# Mutating a minibinder against a DUF2442 protein

Target, a bacterial DUF2442 domain-containing protein: MPISAIARDPTAVEVTVTDDRLVVVLADGREIAAPLVWFPRLIEASAEARGNWRLIGRGQGIHWPDIDEDVSVASLLKAS

Starting minibinder, 73 residues: NLYDGYSPEIIPAVGFALAVLEEPDPKVRRRVMKMVVREYFDSPEFDAFVEAVGKPRLLRSVAELKKEVAAER

Predicted structure:
């Protein structure tokens, strides 16, 4: 299994919204966290809405239908 | 190699844009594509890679949404 294939898979496999962070786990094992203050709609969302997400763009984007919020993995990588 | 000379974030960003064109919900597709165009609005590398990939739907969508984003600024 080539190292480059593992290190370059920016597909989200798990998404968690905590009290202060958005946390995204990638298929290549990376974990990216961003401050929740960047996402006001997630701050104001219920726990149910925060948990109701789906993947878009072949797993490189996250969509929360209840609040029409979208986040790309690329934007999280750019900010880090 | 098509990827030579691009910052690491550019390849995933354009790949995401291509994948978003396949999103069946047209409102989600447009909103997410606009988000990408806004994030990379002042990025010559993004523009250059979009041109290098050369997919007509991507070129058209990015060009249209750039006009819209420019009007908001």
């Amino acid at each position: 299994m080539p190292i480059s294939a593992i290190a370059r898979d920016p597909t989200a496999v798990e998404v968690t919204v905590t009290d202060d962070r958005l946390v995204v786990v990638l298929a290549d094992g990376r974990e990216i966290a961003a401050p929740l203050v960047w996402f006001p709609r997630l701050i104001e969302a219920s726990a149910e809405a925060r948990g109701n997400w789906r993947l878009i763009g072949r797993g490189q984007g996250i969509h929360w239908p209840d609040i029409d919020e979208d986040v790309s993995v690329a934007s999280l990588l750019k900010a880090s | 190699n098509l990827y030579d000379g691009y910052s690491p974030e550019i390849i995933p960003a354009v790949g995401f844009a291509l994948a978003v064109l396949e999103e069946p919900d047209p409102k989600v597709r447009r909103r997410v594509m606009k988000m990408v165009v806004r994030e990379y609005f002042d990025s010559p590398e993004f523009d250059a890679f979009v041109e290098a990939v050369g997919k007509p739907r991507l070129l058209r969508s990015v060009a249209e949404l750039k006009k819209e984003v420019a009007a908001e600024r």

The site lies mostly on the target's strands and a neighbouring loop. Target I56, G57 and G61 offer an uncharged surface, accompanied by basic R54, R58 and K78 and acidic D68 and D70. The binder meets it with helices 1 and 2 and the loop between them.

Every structure and binding effect here comes from computation, not measurement. Each variant is compared with the parent sequence, meaning the best design up to that point.

## P8Y

Binder P8, in helix 1, has no lasting contact with the target. Does P8Y improve the predicted affinity?

Result: No, predicted affinity is steady, and the parent sequence stays. The tyrosine only grazes target R8, probably too lightly to matter.

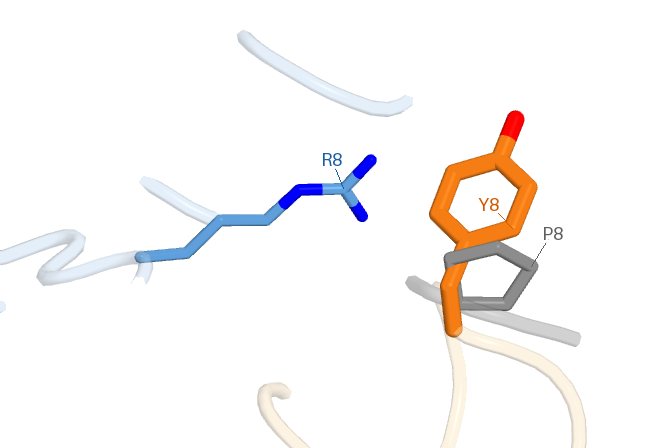
P8Y beside target R8, with the old side chain gray, the new one orange and the target blue. Dashes in these pictures mark polar contacts in a single prediction; the text follows the consensus of the predictions, so the two can differ.

## E23Y

Binder E23, in the loop after helix 1, forms a salt bridge with target R54. How does E23Y alter the way the binder recognises the target?

Result: Predicted recognition worsens, so E23 stays. The variant cannot be placed reliably on the target. A likely reason is that neutral tyrosine cannot replace the charge pairing with arginine.

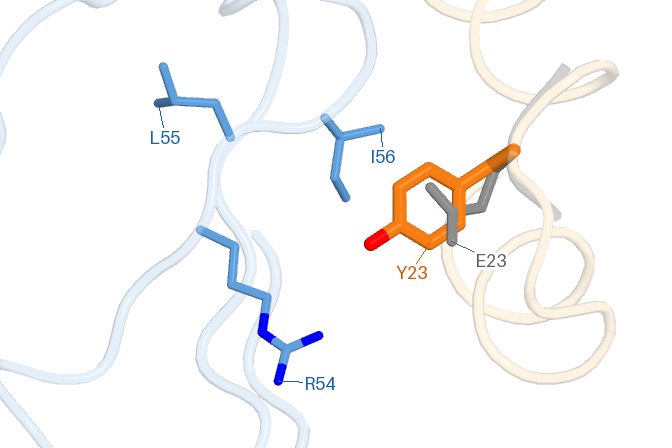
E23Y with target R54, L55 and I56.

## F16L

From helix 1, binder F16 lies against target I56, G57, Q60, G61 and S72. Will F16L let the modelled binder engage the target more strongly?

Result: No, it is predicted to engage less strongly, and F16 remains. No dependable bound arrangement emerges. Glycines leave backbone exposed for a flat ring to cover, and the smaller, branched leucine probably covers it less well.

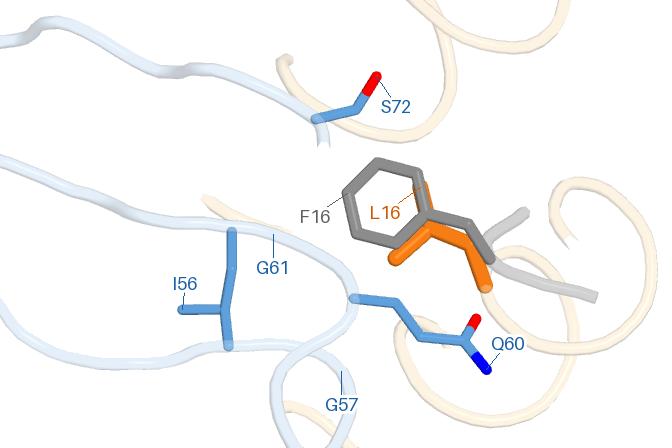
F16L with target I56, G57, Q60, G61 and S72.

## V32I

Binder V32, in helix 2, rests against target I56 and D70. What would you expect V32I to do to the strength of binding, if anything?

Result: Probably weaken it, according to the prediction, so the mutation is dropped. The binding geometry is uncertain, and the contacts do not explain why so modest a change hurts. Isoleucine's particular shape may fit poorly.

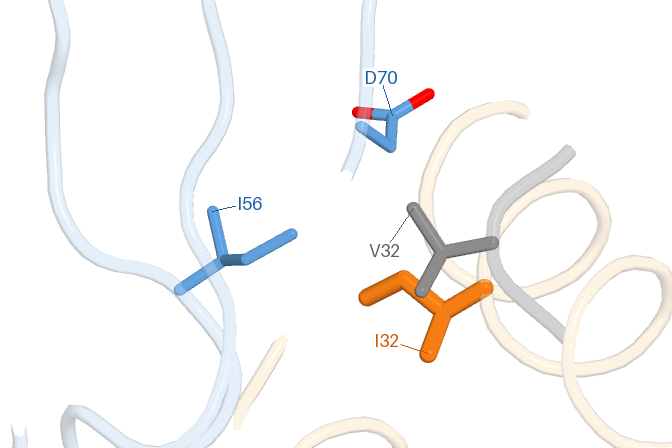
V32I, superimposed on the parent's pose, with target I56 and D70.

## E22P and V28L

Binder E22, in helix 1, makes a salt bridge with target R58, while binder V28, in helix 2, touches target H63. Claim: the variant with E22P and V28L is predicted to bind about as well as the parent sequence. True or false?

Result: False; the variant is predicted to bind worse, and neither mutation is kept. Its position on the target is unclear. Proline removes the charge and may disturb the helix, but its effect cannot be separated from leucine's.

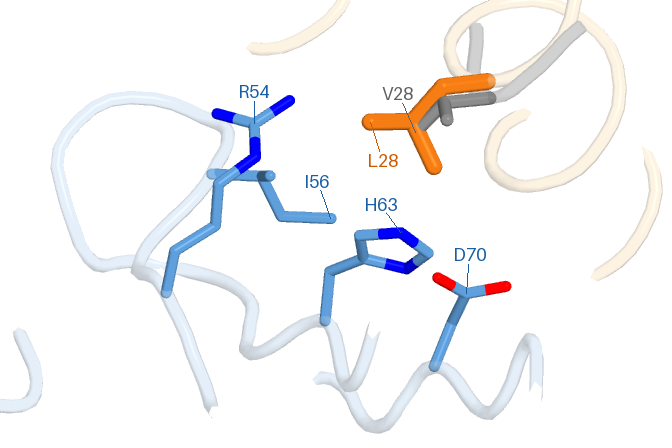
V28L with target R54, I56, H63 and D70.

## R31Y

Binder R31, in helix 2, hydrogen-bonds to target H63, lies against D68 and forms salt bridges with D68 and D70. Can you tell whether R31Y improves the computed affinity?

Result: Computed affinity drops, and R31 is retained. No trustworthy complex emerges. The target's two aspartates probably need a positive partner, which tyrosine cannot supply.

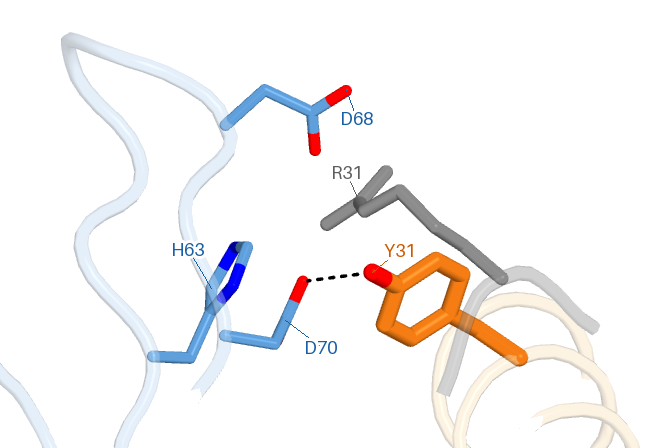
R31Y with target H63, D68 and D70.

## E39Y

Binder E39, in helix 2, meets target K78 through a salt bridge and a backbone hydrogen bond. How does E39Y affect recognition of the target?

Result: Recognition worsens in the prediction, so E39 stays. The new contacts cannot be assigned with confidence, but losing the negative charge beside the lysine is a plausible cause.

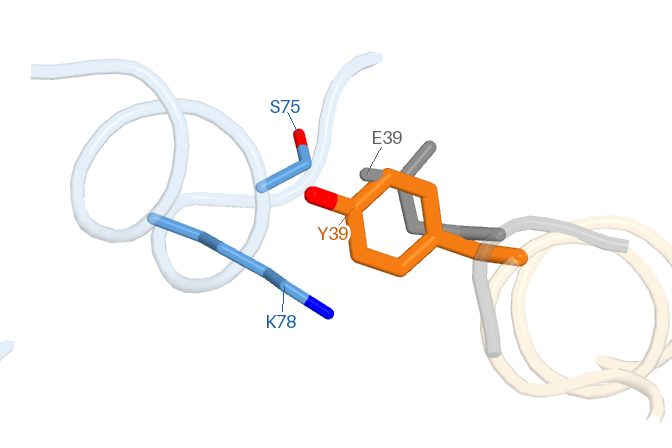
E39Y with target S75 and K78.

## A19N and R31H

Binder A19, in helix 1, nestles against target loop residues G57 and R58, and binder R31 contacts target H63, D68 and D70. Will A19N with R31H let the binder engage more strongly in the model?

Result: No, less strongly in the model, and both are discarded. The bound geometry is unresolved. Asparagine may crowd the loop, and the shorter, mostly neutral histidine may serve the aspartates poorly; either or both could be responsible.

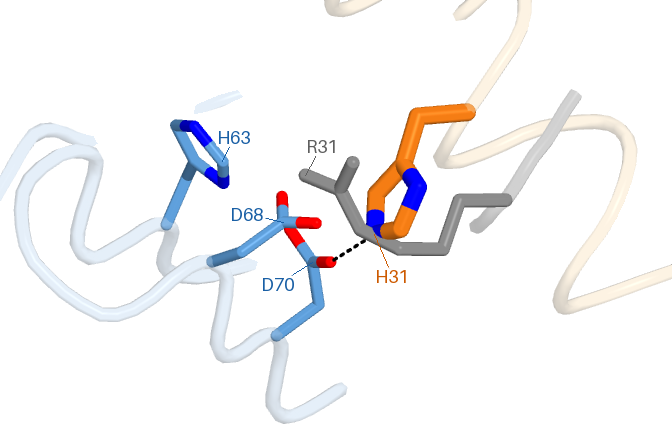
R31H with target H63, D68 and D70.

## V20Y

Binder V20, in helix 1, only brushes target G57. What, if anything, do you expect V20Y to do to binding strength?

Result: Probably weaken it, as computed, so V20 remains. The variant has no clear placement. There may be too little room for a large ring beside the target loop, though valine's slight contact offers little evidence.

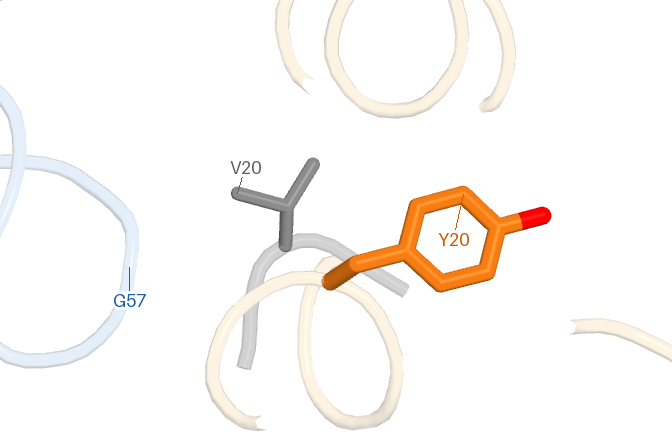
V20Y, superimposed on the parent's pose, with target G57.

## M35W

Binder M35, in helix 2, leans on target D70. Claim: the M35W variant and the parent sequence have about equal predicted binding. True or false?

Result: False; the variant is predicted to bind worse, and M35 stays. How it would sit on the target is uncertain. A bulky, rigid indole may not fit where flexible methionine does.

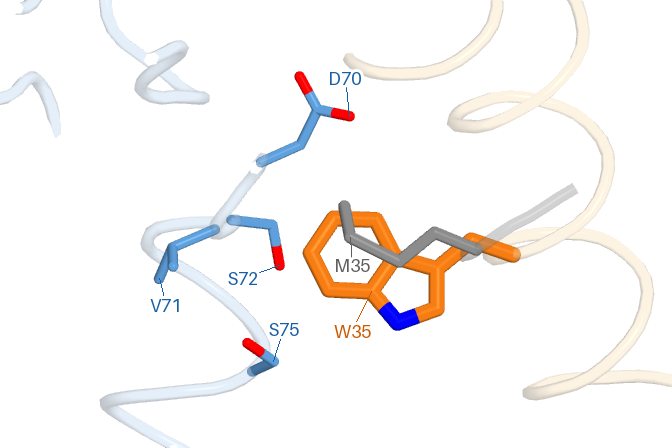
M35W with target D70, V71, S72 and S75.

## P12N

Binder P12, in helix 1, makes only glancing contact with target Q60 and A74. Does P12N improve the binder's predicted affinity?

Result: Yes, predicted affinity improves greatly, and this variant becomes the parent sequence. N12 settles against target P10, and binder E9 gains a salt bridge with target K78. Some binder contacts disappear: E22's salt bridge with target R58, R31's hydrogen bond to target H63 and M35's packing against target D70.

Proline restricts the backbone and lacks an amide hydrogen, so replacing it may let helix 1 sit more favorably. The distant changes suggest that the wider interface adjusts too.

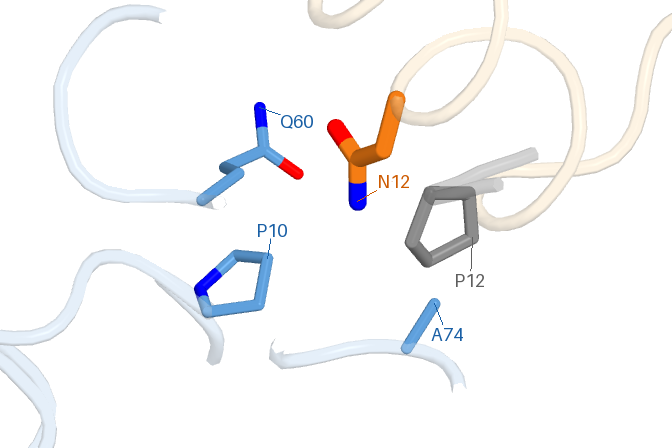
P12N with target P10, Q60 and A74.

## V32E

In the parent sequence carrying N12, binder V32 still touches target I56 and D70. How does V32E alter recognition?

Result: Predicted recognition worsens sharply, and the mutation is rejected. No convincing bound structure appears. Glutamate would bring a negative charge beside the target's nonpolar I56 and acidic D70, probably losing hydration and meeting repulsion at once.

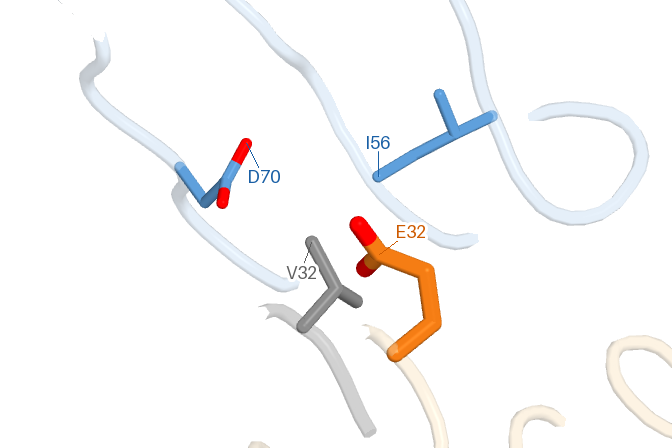
V32E with target I56 and D70.

## V20K and E23D

Binder V20 skims target G57, and binder E23 pairs with target R54. Will V20K with E23D make the modelled binder engage more strongly?

Result: No, it is predicted to engage far less strongly, and neither is carried forward. Its contacts cannot be read reliably. Lysine adds positive charge near a stretch of the target bearing arginines, while aspartate keeps glutamate's charge but shortens its reach. Either could contribute.

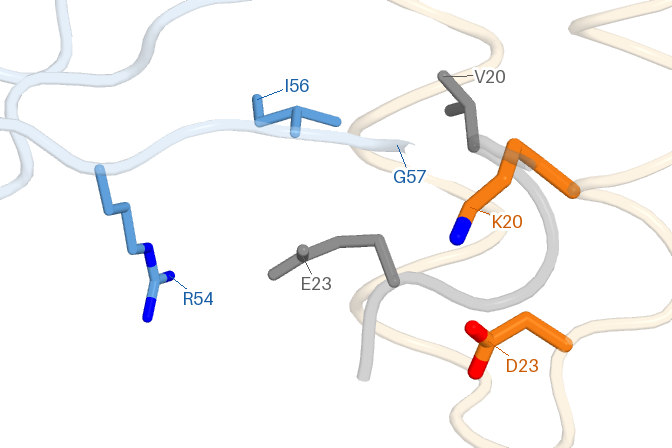
V20K and E23D with target R54, I56 and G57.

## G15N and R60K

Neither binder G15, in helix 1, nor binder R60, in helix 4, keeps a steady contact with the target. What would you expect G15N with R60K to do to binding strength?

Result: Probably strengthen it, by the prediction, and both enter the parent sequence. N15 lightly touches target Q60, while K60 makes no lasting contact. Binder N12 gains a backbone hydrogen bond to target Q60, and binder Y40 comes to rest on target K78. Binder E39 trades its salt bridge with K78 for a hydrogen bond to target S72.

Replacing a flexible glycine may steady helix 1, but neither mutation is tested alone, so neither can take the credit.

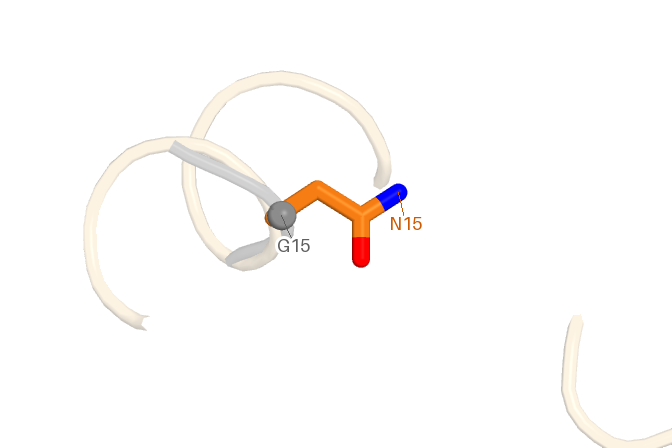
G15N, with no target residue near enough to be drawn.

## V32F

Binder V32 continues to sit against target I56 and D70. Claim: the V32F variant and the parent sequence are predicted to bind about equally. True or false?

Result: False; the variant is predicted to bind better and becomes the parent sequence. F32 keeps valine's partners and also reaches target G61 and I62. Binder K27 gains a salt bridge with target D68, binder R31 a hydrogen bond to that residue's backbone, and binder V28 a contact with target I56. Binder E39 loses its hydrogen bond to target S72.

A flat ring may spread across these strands in a way that isoleucine and glutamate cannot. Isoleucine is tested in an earlier parent sequence, however, so that comparison is imperfect.

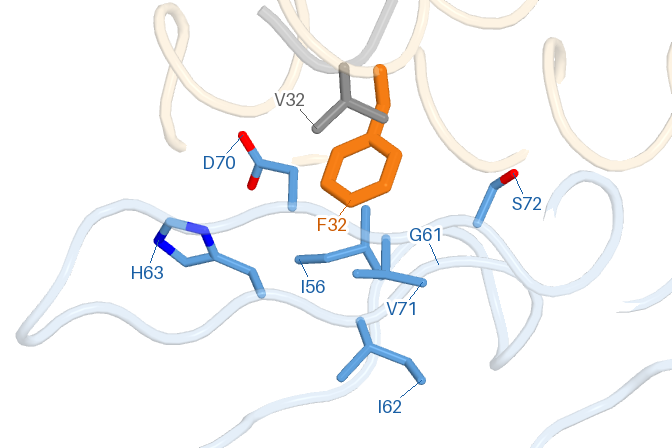
V32F with target I56, G61, I62, H63, D70, V71 and S72.

## R31K

Binder R31 now forms salt bridges with target D68 and D70, lies against D68 and hydrogen-bonds to its backbone. It is also close to the like charge of target R41. Does R31K improve the computed affinity?

Result: No, computed affinity is steady, and the parent sequence keeps R31. Lysine preserves both salt bridges but loses the packing, the hydrogen bond and the close approach to target R41. Taken with the tyrosine result, this suggests that positive charge is the main requirement.

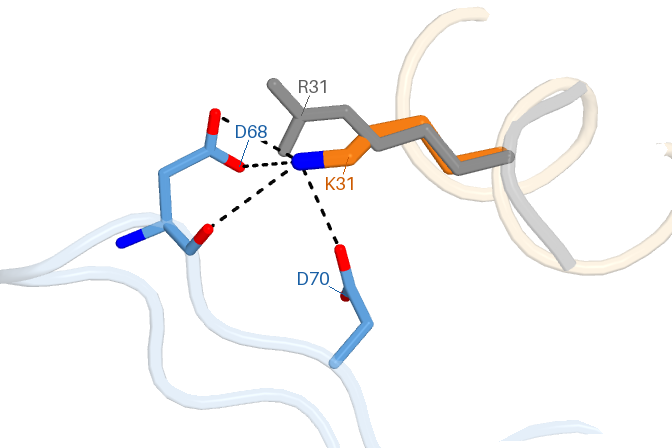
R31K with target D68 and D70.

## E9W

Binder E9, in helix 1, forms a salt bridge with target K78. How does E9W change the way the binder recognises the target?

Result: Predicted recognition worsens, so E9 stays. Tryptophan finds no stable partner, and binder F32 loses touch with target I62. The variant seems to give up a useful charge pair without gaining any packing.

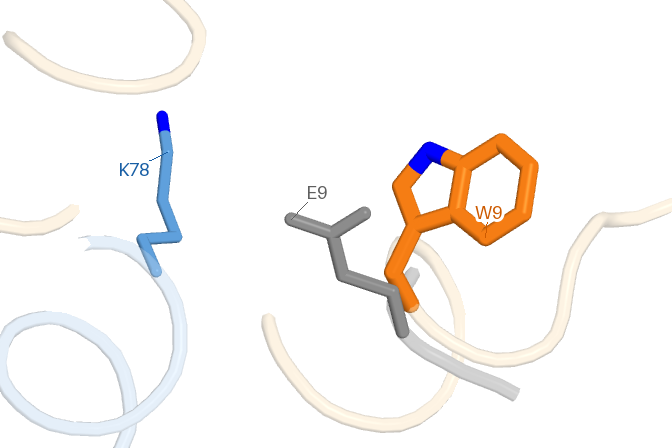
E9W with target K78.

## The resulting design

The best design overall: NLYDGYSPEIINAVNFALAVLEEPDPKVRRRFMKMVVREYFDSPEFDAFVEAVGKPRLLKSVAELKKEVAAER

It carries P12N, G15N, V32F and R60K. It is predicted to bind far better than the starting design, and its interface is modelled with confidence.

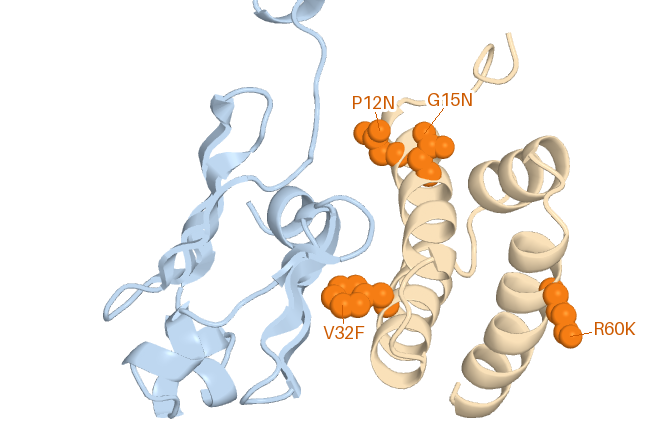
The whole final complex, with the target pale blue, the binder pale orange and side chains that differ from the start as orange spheres.

## What this target wants from a binder

The predictions favor aromatic rings at binder positions 16 and 32, which together cover the target surface around I56, G57 and G61. Binder A19, V28 and M35 add packing nearby. Asparagine is strongly favored over proline at binder position 12, where it meets target P10 and Q60. Binder N15 and K60 are supported only as a pair.

Around that surface, the predictions favor complementary charges. Binder E23 faces target R54, and binder E9 and E39 both form salt bridges with target K78 in the final model. Arginine or lysine at binder position 31 serves target D68 and D70, with binder K27 also reaching D68.

The predictions disfavor aromatic replacements for the charges at binder positions 9, 23, 31 and 39, as well as leucine at 16, tyrosine at 20 and tryptophan at 35. The paired mutations E22P with V28L, A19N with R31H, and especially V20K with E23D also fare poorly. At binder position 32, they argue against isoleucine and, far more strongly, against glutamate.